User: How does a binder grip a surface where a few greasy side chains lie among charged loops? My target is the H/ACA RNA-protein complex protein Gar1 from a Candidatus Helarchaeota archaeon, and my binder is a nanobody.

Target: MRRINKVLHVSNQKHLIVRVAPNQINVLKIGQTVVTENLTKLGRIFDIFGPVNHPFVSIKLNPDIMGAENLVGEMIYSFEEKKSKKRKRNS

Starting nanobody: QVQLQESGGGLVQAGGSLRLSCAASAANFEDYLMGWYRQAPGKERAAAAAAYDSEQLFAADSVKGRFTISRDNAKNTVYLQMNSLKPEDTAVYYCAALDLLRGNKKYWGQGTQVTVSS

Advisor: It has to cover the nonpolar groups while leaving polar ones a partner or access to water. Here the target presents Leu39, Tyr77 and Phe79 among Glu37, Lys41, Glu81 and Lys82. All structures and binding changes discussed are computed, not measured. Numbering runs sequentially along each chain, without an antibody scheme. Each variant is built on the current lead and compared with it.

User: How does binding shift, if at all, with D53E?

Advisor: It hardly shifts in the prediction, so the starting design remains the current lead. In CDR2, Asp53 forms a salt bridge with the target's Lys82. The longer glutamate still rests against that lysine but loses the bridge, apparently at little cost.

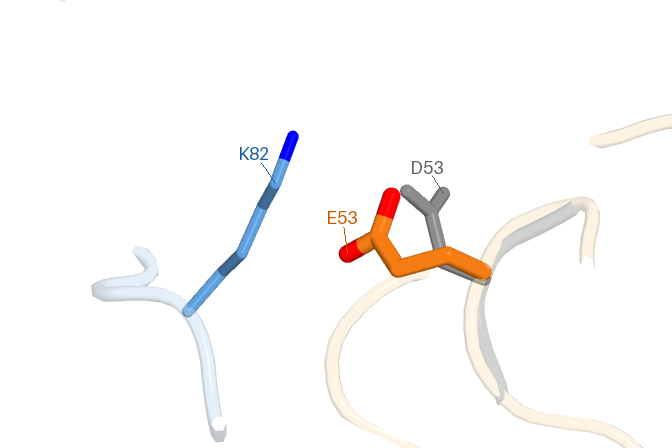
D53E, with the old side chain in gray, the new in orange and the target's Lys82 in blue. In every panel, a dashed line is a polar contact in that particular model; the text goes by what most predictions agree on, which may be fewer bonds.

User: Should I worry that L33V might wreck binding?

Advisor: Binding is predicted to worsen, yes. Leu33 in CDR1 reaches the target's Val35, Leu39 and Phe79. Valine, a carbon shorter, holds none of them steadily, suggesting that reach matters. The pose shifts, and the binder's Asp61 loses its salt bridge to target Arg3.

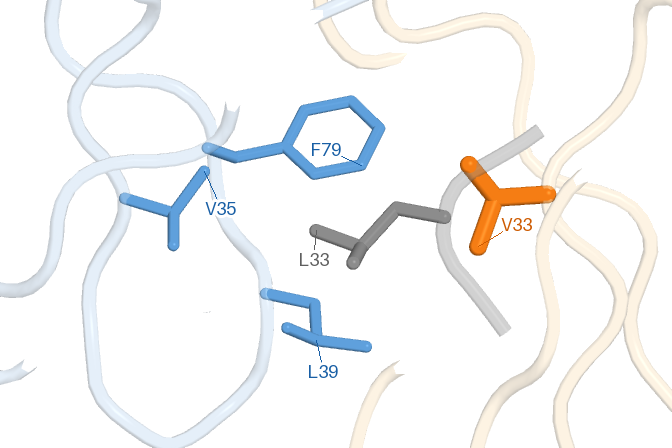
L33V beside target Val35, Leu39 and Phe79.

User: Is Y52S with L101E bad news?

Advisor: No, the predicted news is neutral, and neither is kept. Tyr52 in CDR2 lies against target Phe79 and Glu81 and hydrogen-bonds to the Lys82 backbone; serine gives that up. In CDR3, Leu101 touches target Arg87, whereas glutamate sits near the like-charged Glu81. The binder resettles with new hydrogen bonds to target Asn38 and Glu80, which may compensate.

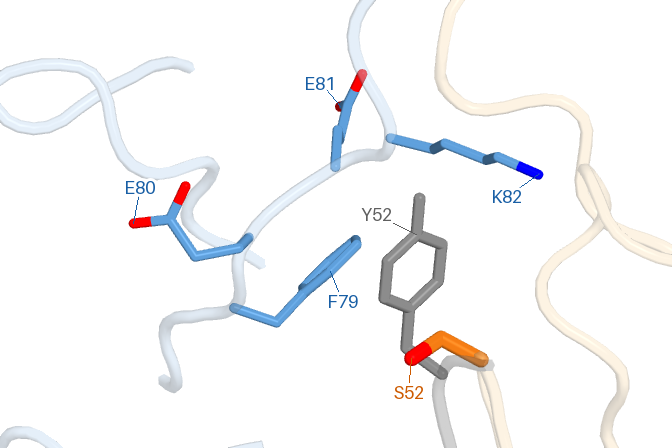
Y52S beside target Phe79, Glu80, Glu81 and Lys82.

User: Is the binder improved by Q56V with L101R?

Advisor: It appears so: predicted binding rises, and this becomes the current lead. Arg101 trades leucine's contact with target Arg87 for a hydrogen bond to Ser84. Val56 in CDR2, like the glutamine before it, only grazes the target's N-terminus, but neighbouring Leu57 now pairs backbones with target Arg2. Either mutation could be responsible.

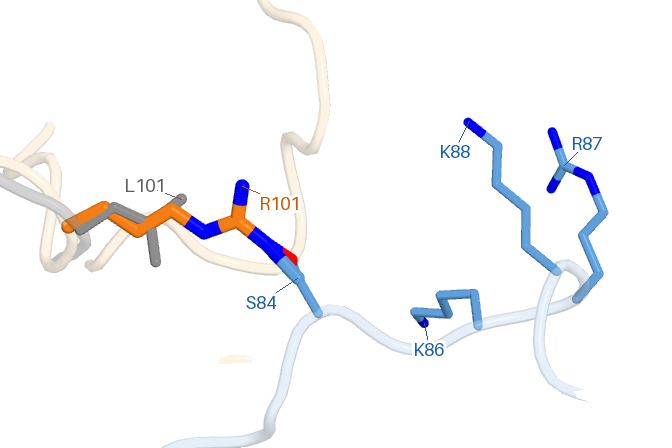
L101R beside target Ser84, Lys86, Arg87 and Lys88.

User: Is A59L favourable or unfavourable?

Advisor: Favourable, as computed, so it joins the current lead. This CDR2 alanine brushes target Met1, and leucine merely brushes Met1 and Arg3. The binder's Glu55 gains contact with target Arg2, but leucine's own contacts don't explain the improvement.

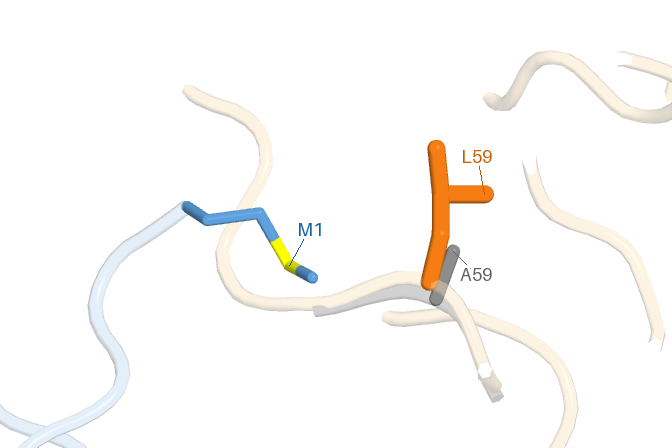
A59L beside target Met1.

User: Which way does binding move with A50W and L59W together?

Advisor: Sharply downward, in the prediction. Ala50 in CDR2 scarcely reaches target Leu39, while tryptophan presses against Val35, Glu37, Leu39 and Tyr77. Trp59 finds no steady partner in place of leucine's faint ones. The pose changes and neighbouring binder residues lose contacts, suggesting crowding, though neither mutation can be blamed alone.

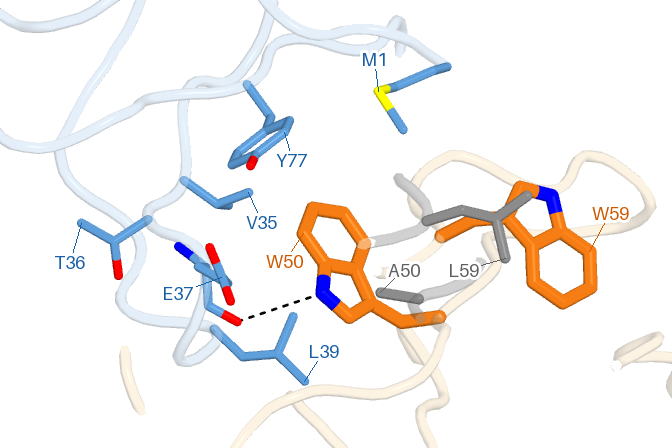
A50W and L59W with target Met1, Val35, Glu37, Leu39 and Tyr77.

User: Should I be concerned about Y52W with E55W?

Advisor: Yes, binding is predicted to be far worse. Trp52 keeps target Phe79 and Glu81, but its hydrogen bond moves from the backbone of Lys82 to that of Glu80. Also in CDR2, Trp55 leans on target Lys83, abandoning glutamate's salt bridge with Arg2. Added bulk and lost charge pairing may both contribute.

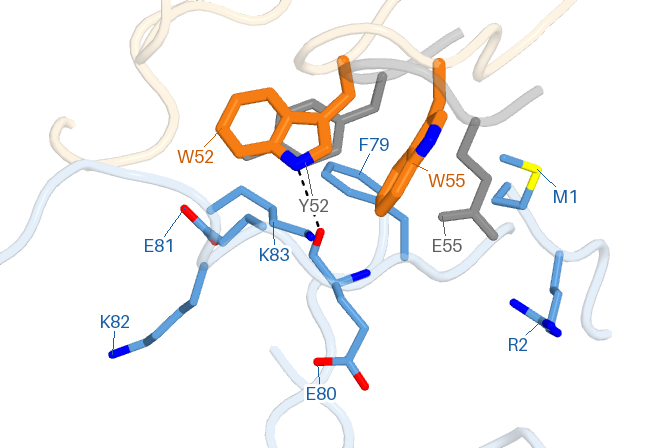
Y52W and E55W with target Arg2 and Phe79 through Lys83.

User: Does L33I spell trouble?

Advisor: Yes, modelled binding suffers. Isoleucine retains target Leu39 and Phe79 but misses Val35, and the binder's Glu55 and Leu57 stop packing against target Arg2. Like valine, it branches next to the backbone, a shape that seems to fit less well here than leucine's.

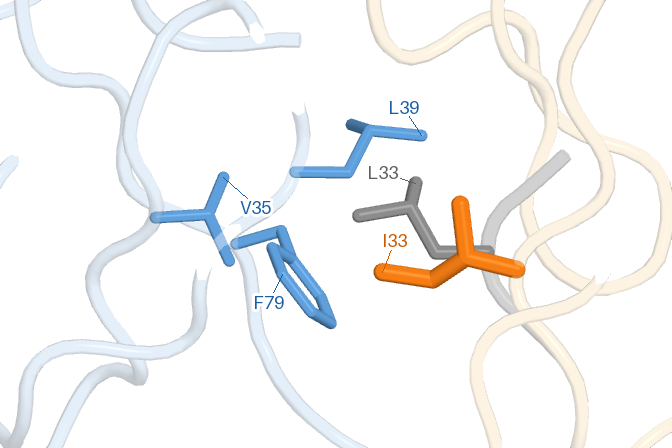
L33I beside target Val35, Leu39 and Phe79.

User: Does A50K improve the binder?

Advisor: It appears not; predicted binding falls steeply. No reliable pose emerges, so lysine's contacts are unknown. Alanine sits just within reach of target Leu39, and a long, charged chain there would plausibly lack both room and water.

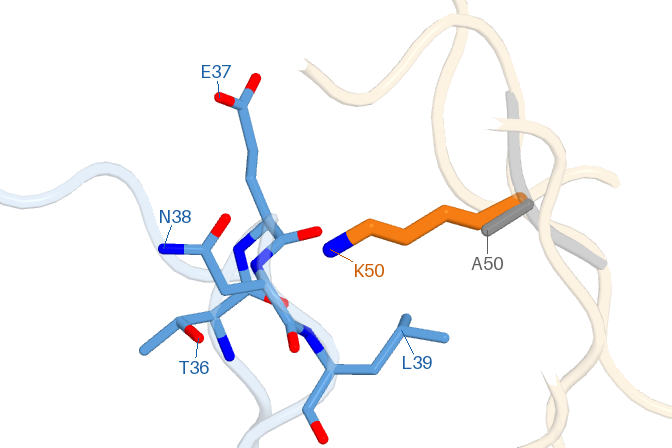
A50K laid onto the earlier design's pose, beside target Thr36, Glu37, Asn38 and Leu39.

User: Would you call Y52L favourable or unfavourable?

Advisor: Strongly unfavourable, by prediction. Tyrosine spans target Phe79, Glu81 and Lys82, whereas leucine only skims Phe79 and has no hydroxyl for the Lys82 backbone. The binder shifts, and its Leu33 leaves target Val35 and Phe79, so the tyrosine may help steady this pose.

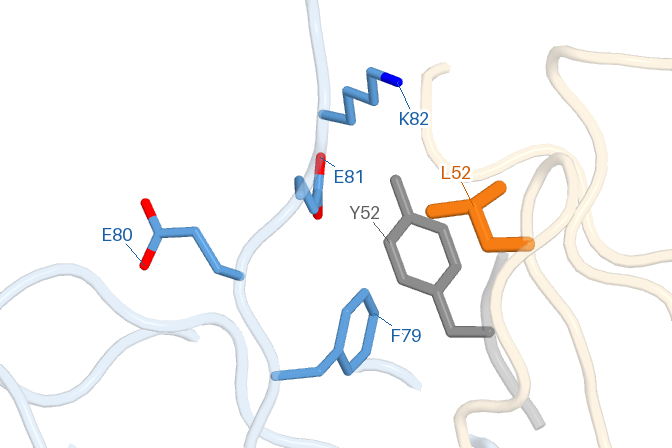
Y52L beside target Phe79, Glu80, Glu81 and Lys82.

User: Does binding shift with L57I?

Advisor: Not appreciably in the model, so the current lead stands. This CDR2 residue loses target Tyr77 but still touches Arg2 and Phe79. Its backbone hydrogen bond to Arg2 also survives, and that needs no particular side chain.

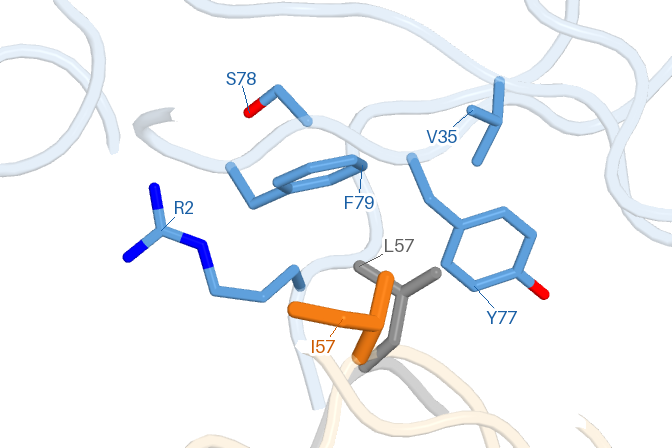
L57I beside target Arg2, Val35, Tyr77 and Phe79.

User: Is G103N anything to worry about?

Advisor: No, it seems to leave predicted binding alone, and it isn't carried forward. Gly103 in CDR3 grazes target Lys41. Asparagine also approaches Asn62 and Asp64, but its amide forms no steady hydrogen bond with them.

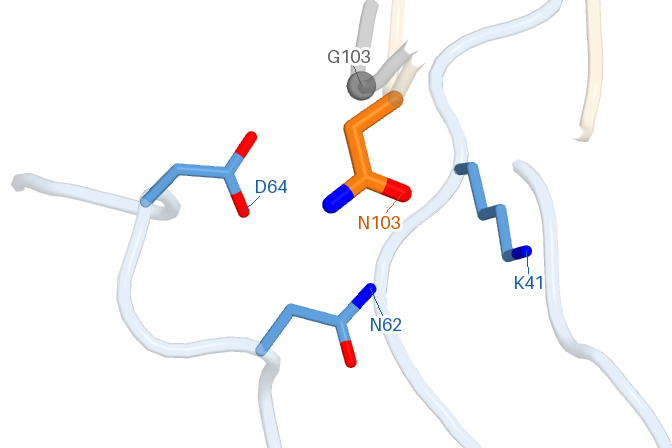
G103N beside target Lys41, Asn62 and Asp64.

User: Frankly, is F58N bad for binding?

Advisor: No, it is computed to be neutral, and the current lead keeps Phe58. That CDR2 ring rests on target Glu37 and Tyr77, while asparagine holds nothing steadily. The pose adjusts, and new hydrogen bonds from the framework's Tyr37 and Ala47 to target Asn38 may offset the loss.

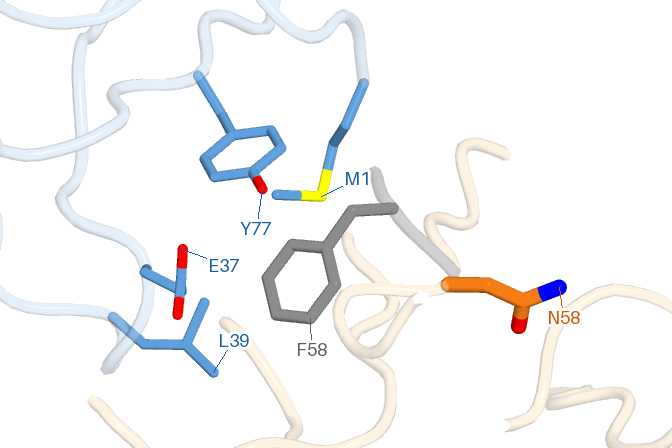
F58N beside target Met1, Glu37, Leu39 and Tyr77.

User: Is the binder any better with L57T?

Advisor: It appears so: predicted binding improves, making this the current lead. The smaller, more polar threonine drops leucine's packing against target Arg2, Tyr77 and Phe79, and pairs backbones with Met1 instead of Arg2. The binder's Leu33 leaves target Val35, Leu39 and Phe79 for Met1, while its Tyr37 gains a hydrogen bond to the target's Asn38 backbone. The benefit probably lies in this wider rearrangement.

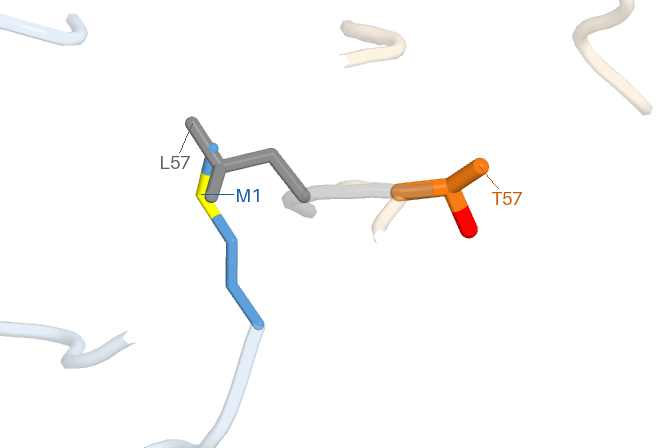
L57T beside target Met1, with the old binder laid onto the new pose.

User: What about Y52I: favourable or unfavourable?

Advisor: Unfavourable, as modelled. Isoleucine touches target Met1 and Phe79 but lacks tyrosine's hold on Glu81 and Lys82, presumably being too short and nonpolar for that loop. The binder's Tyr37 also stops packing against target Asn38 and Leu39.

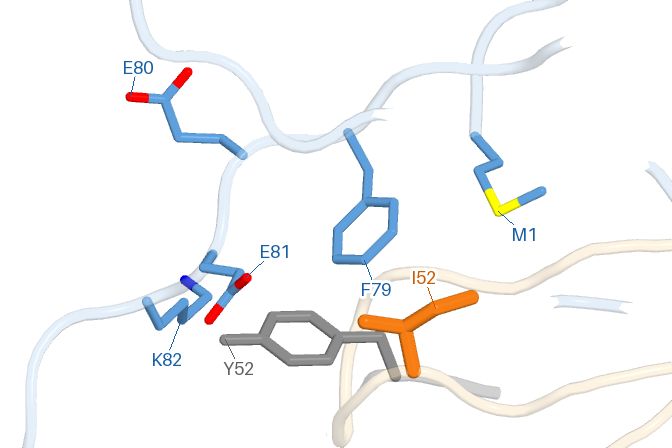
Y52I beside target Met1, Phe79, Glu81 and Lys82.

User: How does Y52L shift binding now that the binder carries Thr57?

Advisor: This time it hardly shifts in the prediction, and tyrosine stays. Of tyrosine's partners, leucine keeps only target Phe79, but the binder's Glu55 gains a salt bridge to target Lys82, perhaps standing in for the lost hold. The same mutation can carry very different costs in different backgrounds.

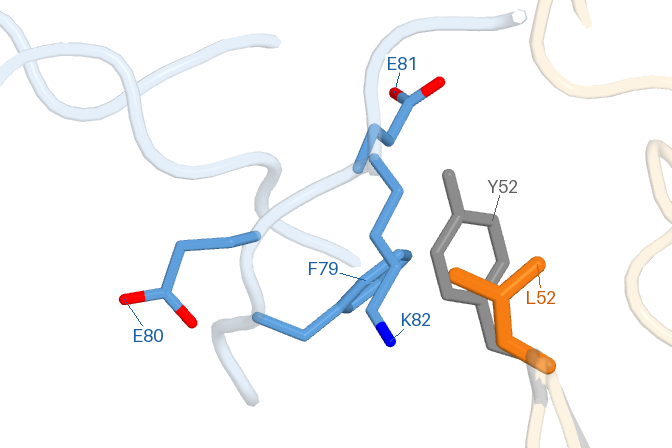
Y52L with target Phe79, Glu80, Glu81 and Lys82.

User: Should Y52Q with R101L worry me?

Advisor: Yes, binding is expected to worsen greatly. Gln52 touches target Phe79 and Lys82 but loses Glu81 and the backbone hydrogen bond. Arg101 by now sits near the like-charged target Arg87; leucine removes that pairing but only brushes Lys41 and Glu81. The binder's Tyr37 and Ala50 both lose target Leu39, which may matter, though the two mutations' effects can't be separated.

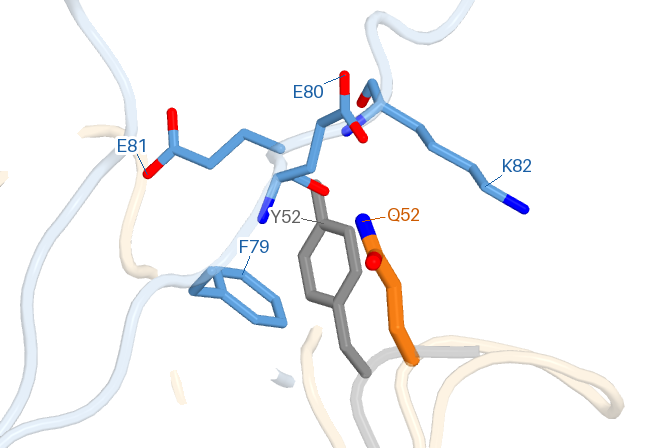
Y52Q beside target Phe79, Glu80, Glu81 and Lys82.

User: Which design comes out best overall?

Advisor: The one carrying Q56V, L57T, A59L and L101R. It is predicted to bind far better than the start, with a confidently modelled interface.

Final nanobody: QVQLQESGGGLVQAGGSLRLSCAASAANFEDYLMGWYRQAPGKERAAAAAAYDSEVTFLADSVKGRFTISRDNAKNTVYLQMNSLKPEDTAVYYCAALDLRRGNKKYWGQGTQVTVSS

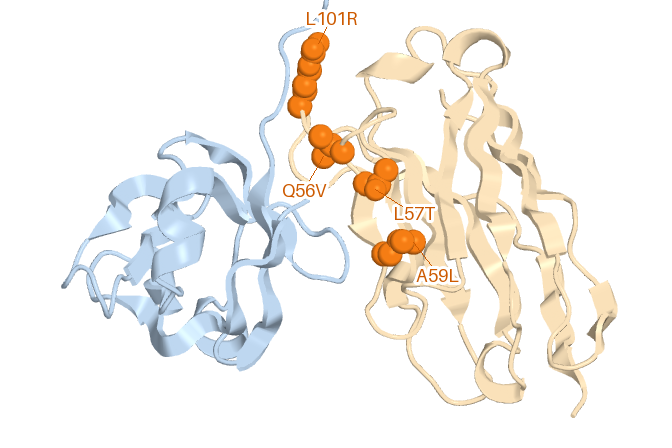
The whole final complex, with the target pale blue, the binder pale orange and side chains that differ from the start as orange spheres.

User: So what does this target want from a binder?

Advisor: The predictions favour nonpolar cover for the target's Leu39, supplied by the binder's Tyr37, Ala47, Ala50, Phe58 and Leu98, with hydrogen bonds around it. The framework bonds to target Asn38, and CDR3's Leu100 and Asn104 to target Lys41. At the target's N-terminus, the favoured arrangement has the binder's Leu33 and Val56 against Met1, and a small threonine at 57 pairing with its backbone. The binder's Asp53 and Asp61 meet target Lys82 and Arg3.

Tyrosine is the safest choice at binder position 52, offering a ring for target Phe79 and a hydroxyl for the Lys82 backbone. No replacement improves on it, though some are tolerated in certain backgrounds. Leu59 is favoured without a clear structural reason, and Val56 and Arg101 are supported only as a pair.

The predictions argue for keeping binder position 50 small, since both variants that enlarge it fare far worse. They also argue against valine or isoleucine at 33, at least before the rearrangement, and against paired tryptophans in CDR2.